Client: My target is a putative TetR transcriptional regulator from Hyphomicrobium: MRRKQKIHVSKRDAIMDAAADLFVSHGYDGASMEIIAEAADVSRQTIYNQFESKEALFRAIIDNLVDEFLAPLAKASRRVSVRETLIAFAEHTLDLLVQPKFVGLYRLTLTETTRFPDFGPSVYEAGALRAQETVALYLREQAQSGNLELADPFLAAGQFMALVGRDTELKALFGVESHLSSQEMRRRAKAGVDVFLKAYGTRGVVLPSRVPKTARRSLRLR

My starting nanobody is: QVQLVESGGGLVQAGDSLTLSCAASGRGIRLYVMGWFRQHPGKEREFVASIRWSDGSTYYADSVKGRFTISRDDVKNMVYLQMNSLKPEDTAVYYCAANLYSILTDDEEIYEYWGQGTQVTVSS

Structure prediction before any mutation:
Amino acid sequence: MRRKQKIHVSKRDAIMDAAADLFVSHGYDGASMEIIAEAADVSRQTIYNQFESKEALFRAIIDNLVDEFLAPLAKASRRVSVRETLIAFAEHTLDLLVQPKFVGLYRLTLTETTRFPDFGPSVYEAGALRAQETVALYLREQAQSGNLELADPFLAAGQFMALVGRDTELKALFGVESHLSSQEMRRRAKAGVDVFLKAYGTRGVVLPSRVPKTARRSLRLR
Amino acid sequence: QVQLVESGGGLVQAGDSLTLSCAASGRGIRLYVMGWFRQHPGKEREFVASIRWSDGSTYYADSVKGRFTISRDDVKNMVYLQMNSLKPEDTAVYYCAANLYSILTDDEEIYEYWGQGTQVTVSS
């Protein structure tokens, strides 16, 4: 068993962690690859072996953050209902939205976008767009399976993400809310998902209580 | 990435007690349901118990209900399986597992993350 390897942060992860802190504290322009390498205790050769550029490093940080909250959709099981899958995704989204590292990078991106025209669009593509595309693919699959009724999966994904996260996101960015319990995350997630499913769920998904088959047949005649 | 490491297995006598531990790490682990499964020699893996991290709710297989207790420690990020009144038929490799859907379930396929397992042997 390689216990040292299990608890030891990889060089790549160490670089990304150091970079995220430095981007928040020094700004994008102020955090050079050399400063990041020193903070991560790696050589100049090591950082460039891992990341071609500062932009590639920043995108990798965003990609890693996005991968974590997308996990419920990326690893979706057919044995889990659309409701429970969306609740799990919403909980992980809310968890991300209140993390100090994420909030700091979000504020940085907003600040630097007007100074560096390519920065904002690049970060948006790696983050929010990729997330919305991933949600849209999941929603399309659920519509094809008869669980949802929707015409525009990409639009529906954006609406869902707004229902779940917009209020928490705003409060986090303005510093009104710096902590959220897992129980409160689940409460908010359920509320947002229930609104979404009232709009897009088919009758089988919207009726959580099961009735006997004979009773259900009379309901189908509506 | 979620990582799970079991410990506490060993050889015990019928009637003894034993506590298994699972060290859990990873972003958002507090949003998960944690479970214990076991695999008897030559058989498929079977459910033992699960606990929802957020509220402490539990669910047990009938075969262990009343003898085994699952619990968690939020400070240490540990999940425990206290096994009392052990029987030879409890002999198995015990696995810690986690599902990111926070669903209390016995369905092995819903659990995405698994430890390496720890051997428990109960002799007559």

Where does it sit?

Consultant: Mainly against the target's helices and loop from Glu68 to Gln99, and a helical patch from Ser182 to Arg186. Numbering is sequential along each chain, without an antibody scheme. All structures and binding changes here are computed, not measured in a lab.

Client: The binder's Leu100, in CDR3, rests against target Ala71 and Pro72. How does L100T affect the favourability of binding?

Consultant: It is predicted to go down, so the starting design remains the current lead. No reliable pose emerges, but threonine is probably too small and polar for this nonpolar patch.

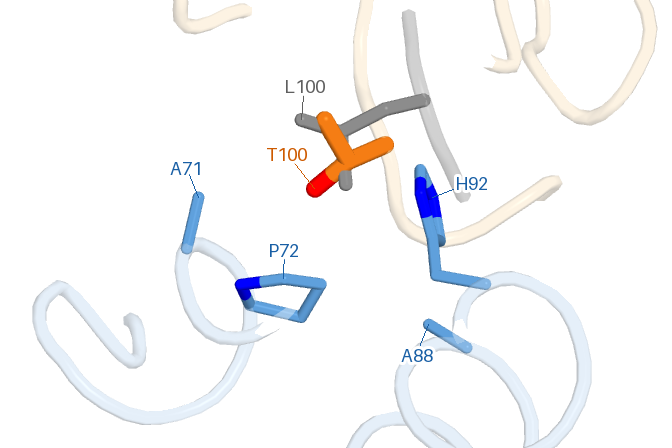
L100T beside target Ala71, Pro72, Ala88 and His92, with the old side chain gray, the new one orange and target residues blue. Only one of the repeated predictions is pictured each time, with dashes for its possible hydrogen bonds; the description keeps to bonds found in a majority of the models.

Client: Tyr101 in CDR3 hydrogen-bonds to the target backbone at Lys75 and Ser77 and touches Val80, Thr85 and Ala88. Would Y101F improve our hit?

Consultant: Yes, a predicted improvement, and it becomes the current lead. Phe101 lies against target Pro72, Lys75, Val80 and Thr85, while binder Leu100 gains contact with Lys75. The ring may settle better without a hydroxyl to satisfy.

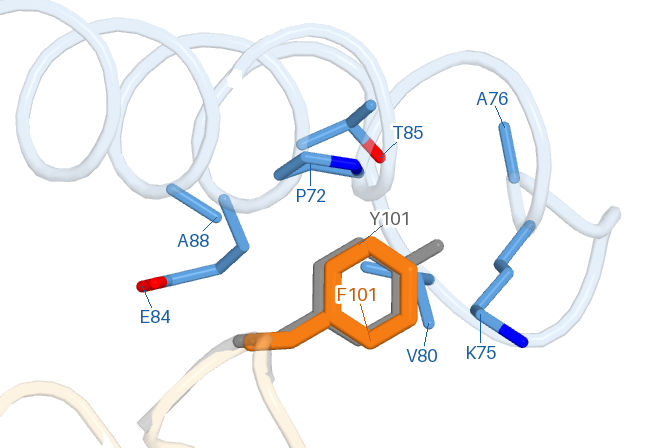
Y101F among target Pro72, Lys75, Val80, Thr85 and Ala88.

Client: Tyr113 in CDR3 now just grazes target Lys75. What is the expected outcome of Y113R?

Consultant: Likely comparable to the current lead, which stays. Arg113 finds no lasting partner, the pose shifts, and the binder's Leu100 backbone hydrogen-bonds to target His92. The tyrosine apparently contributes little.

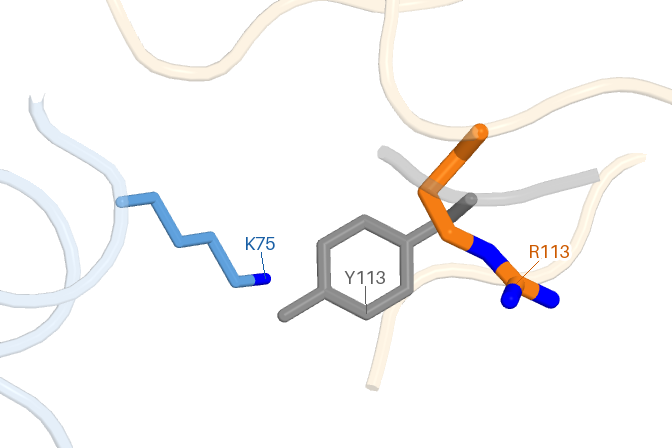
Y113R near target Lys75.

Client: Leu31 in CDR1 nestles among target Glu91, His92, Asp95, Ser182 and Met185. What does L31Q do to binding?

Consultant: Predicted favourability falls. Gln31 keeps Glu91, His92 and Asp95 but loses Ser182 and Met185, although binder Leu100 gains a backbone hydrogen bond to His92. Leucine's nonpolar shape seems better at bridging the two target segments.

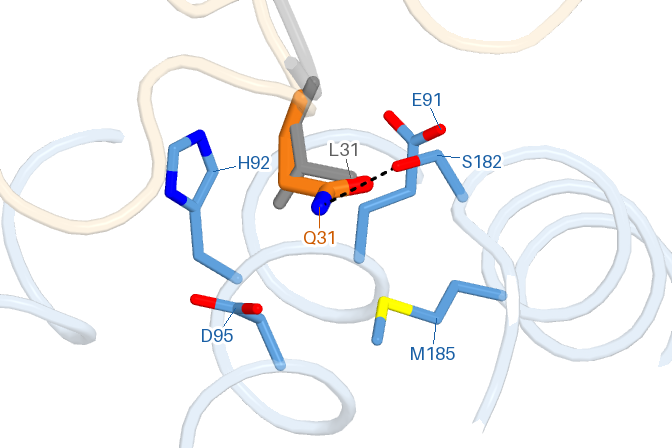
L31Q with target Glu91, His92, Asp95, Ser182 and Met185.

Client: L31W+Y113R replaces that same leucine and the tyrosine skimming target Lys75. Would this variant serve us better?

Consultant: No, a large predicted setback, with no dependable pose. Since Y113R alone is about neutral, tryptophan is the likely cause, perhaps being too bulky for leucine's space.

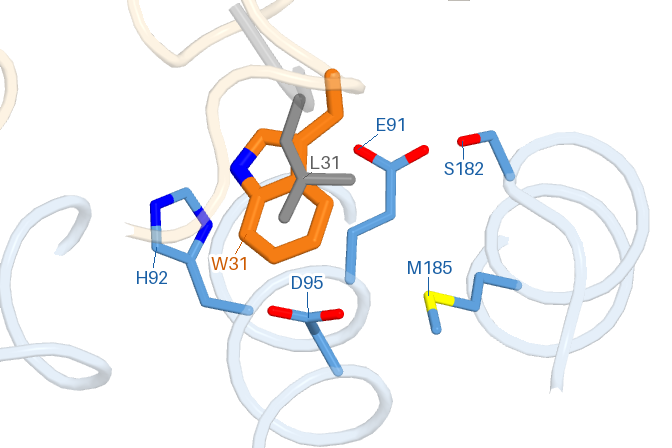
L31W with target Glu91, His92, Asp95, Ser182 and Met185.

Client: Arg30 in CDR1 only brushes target Ser182. What should I expect from R30S?

Consultant: Binding likely similar to the current lead, so it is not adopted. The pose shifts, and Ser30 touches Ser182 just as lightly. The long, positive side chain appears dispensable.

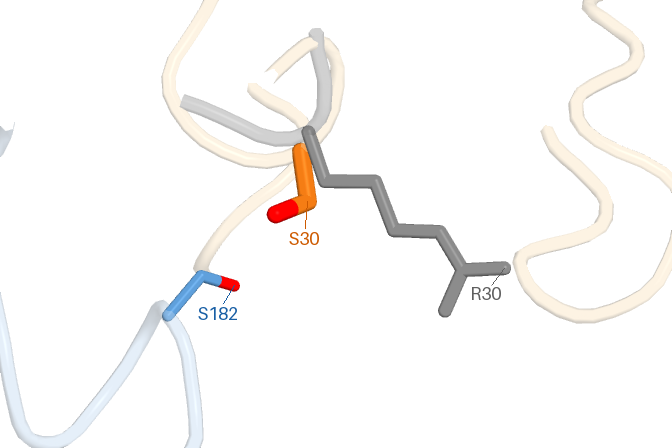
R30S near target Ser182.

Client: Y113F removes the hydroxyl from the binder's tyrosine beside target Lys75. How is binding affected?

Consultant: It is essentially unaffected in the prediction, and the current lead stands. Phe113 holds no consistent contact, again suggesting a peripheral position.

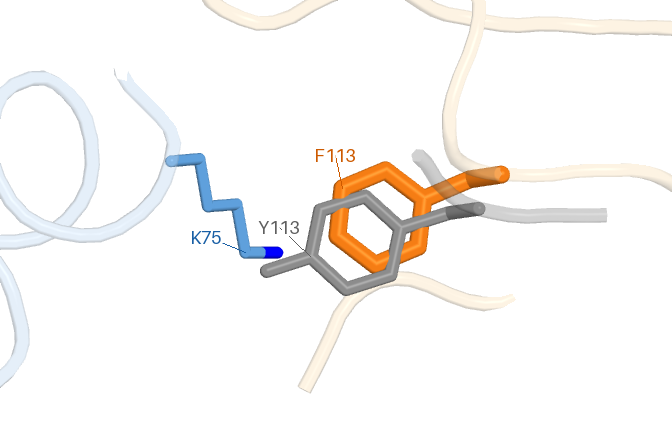
Y113F near target Lys75.

Client: L31S+S102H changes the bridging leucine and CDR3's Ser102, which lightly touches target Glu91 and Arg186. Would switching help?

Consultant: No, it is modelled as a major setback. There is no trustworthy pose to inspect. Serine may leave leucine's space empty, or histidine may crowd its neighbours, but their effects cannot be separated.

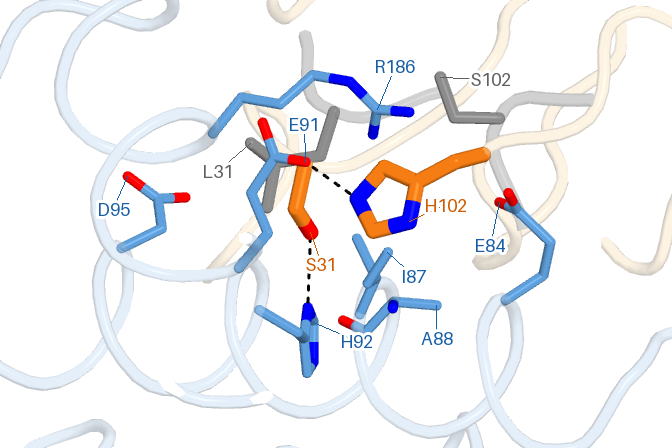
L31S+S102H with target Glu84, Ala88, Glu91, His92, Asp95 and Arg186.

Client: Binder Arg30 brushes target Ser182, while binder Leu100 leans on Pro72 and Lys75. What is the outlook for R30H+L100I?

Consultant: Likely improved, and both substitutions join Y101F in the current lead. The pose shifts. His30 hydrogen-bonds to target Asp95 and rests on Ser182, Ile100 meets target Ala71, Pro72 and His92, and binder Tyr113 settles against Lys75. The new hydrogen bond or isoleucine's different branching could explain the gain, but neither substitution appears alone.

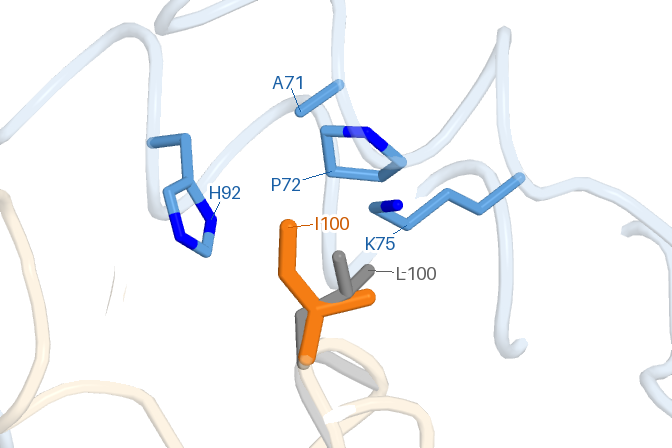
L100I among target Ala71, Pro72, Lys75 and His92.

Client: Binder Ser102 still makes only glancing contact with target Glu91 and Arg186. Which way does S102R move binding?

Consultant: Computed favourability drops sharply. Arg102 forms a salt bridge with Glu91 but also approaches the positive Arg186. The pose shifts, and binder Leu31 and Ser54 lose target Ser182. Bulk and repulsion plausibly outweigh the new charge pair.

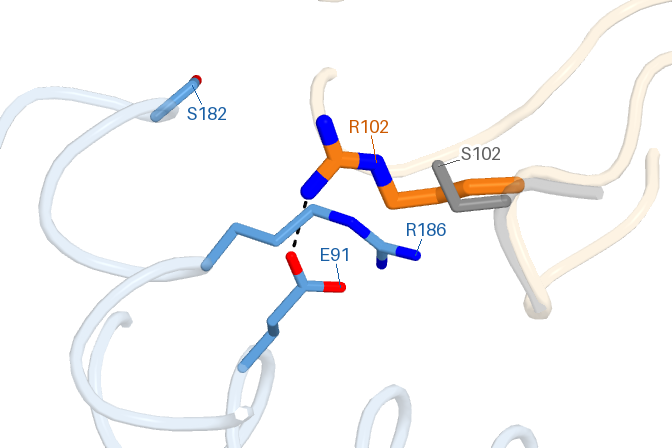
S102R with target Glu91, Ser182 and Arg186.

Client: Arg52 in CDR2 lies against target Arg186 despite their like charges, and binder Phe101 contacts Pro72, Lys75, Val80 and Thr85. Would R52P+F101Y be an upgrade?

Consultant: No, a large setback is predicted. Pro52 has no stable contact, while Tyr101 hydrogen-bonds to the target backbone at Pro72 and from Lys75 to Ser77. In the shifted pose, binder Trp53 takes over target Ser182 from Leu31 and Ser54, binder Ser102 hydrogen-bonds to Glu91, and binder Tyr113 leaves Lys75. Proline may distort CDR2, and tyrosine undoes an earlier gain, but each one's share is unknown.

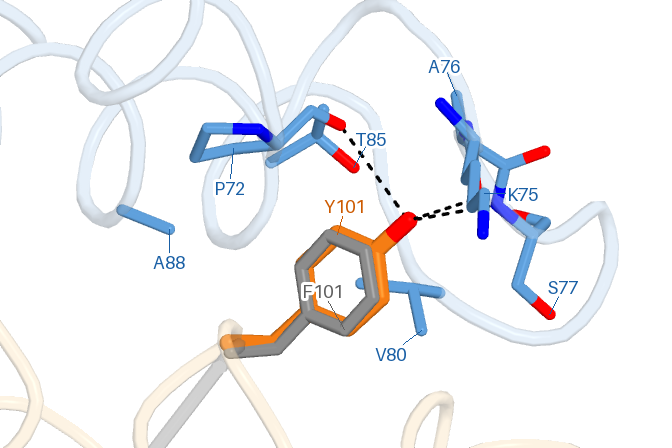
F101Y among target Pro72, Lys75, Ala76, Ser77, Val80 and Thr85.

Client: Leu104 and Glu108 in CDR3 have no regular partner on the target. What is expected of L104Y+E108Y?

Consultant: Likely much impaired relative to the current lead. Tyr104 grazes target Val211, Pro212 and Ala215, while Tyr108 stays unengaged. As the pose shifts, binder Tyr59 picks up Ala215, binder Asp107 leans on Arg79, and binder Arg27 loses its packing against Gln99. These contacts do not readily explain so large a drop.

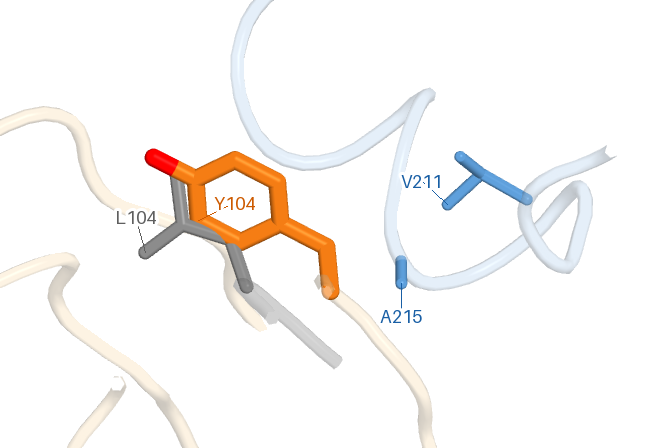
L104Y near target Val211 and Ala215.

Client: L31V+S54T alters the bridging leucine and CDR2's Ser54, both of which touch target Ser182. How does binding respond?

Consultant: Its predicted favourability goes down steeply, and no convincing pose emerges. Valine may be too short to span the gap, or threonine's extra methyl may crowd Ser182. Either could be responsible.

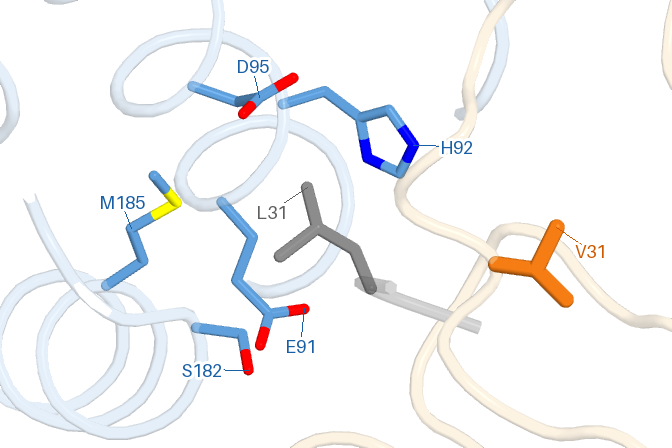
L31V, laid onto the earlier design's pose, with target Glu91, His92, Asp95, Ser182 and Met185.

Client: Tyr32 in CDR1 has only faint contact with target His92. Would Y32R improve on the current lead?

Consultant: No, the prediction is a severe setback, with the pose left uncertain. That faint contact cannot explain it, though the ring may help support the binding loops.

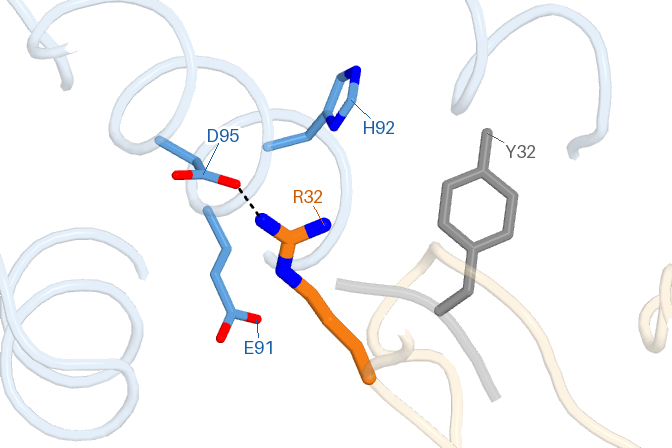
Y32R near target Glu91, His92 and Asp95.

Client: Which design comes out best overall?

Consultant: The one carrying R30H+L100I+Y101F. Its predicted binding is far better than the starting design's, with moderate confidence in the modelled interface. Its sequence is: QVQLVESGGGLVQAGDSLTLSCAASGRGIHLYVMGWFRQHPGKEREFVASIRWSDGSTYYADSVKGRFTISRDDVKNMVYLQMNSLKPEDTAVYYCAANIFSILTDDEEIYEYWGQGTQVTVSS

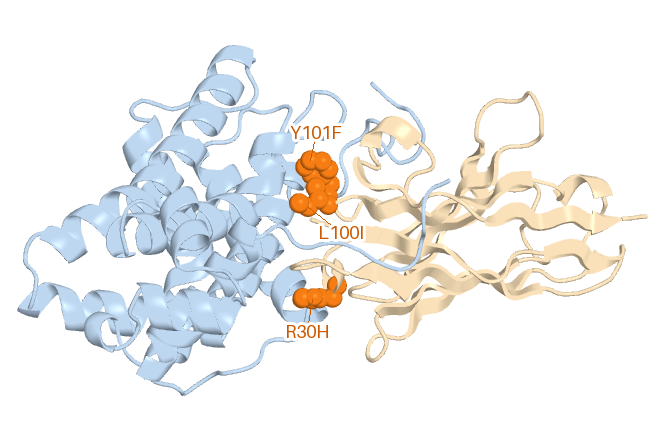
The final complex, with the target pale blue, the binder pale orange and the side chains of R30H+L100I+Y101F as orange spheres.

Client: What does this target want from a binder?

Consultant: The predictions favour well-fitted nonpolar side chains at the centre. The binder's Leu31 bridges the target segments bearing His92 and Met185, and every variant replacing it fares worse. In CDR3, they favour leucine or isoleucine at 100 against target Pro72, and phenylalanine over tyrosine at 101, despite the lost hydrogen bonds. Binder Ile103 also covers target Val80.

Polar contacts surround this centre. Binder Arg27 pairs with target Glu68, and binder Asp107 and Glu109 with target Arg79, though no variant tests these pairs. Binder His30 reaches target Asp95, but its possible benefit is seen only alongside Ile100. Binder position 113 tolerates both substitutions tried.

The predictions argue against threonine at binder position 100, arginine in place of Tyr32, and arginine at 102, where a salt bridge comes with a like charge nearby. They also disfavour R52P+F101Y and L104Y+E108Y as pairs, so even residues with little target contact should not be assumed free to change.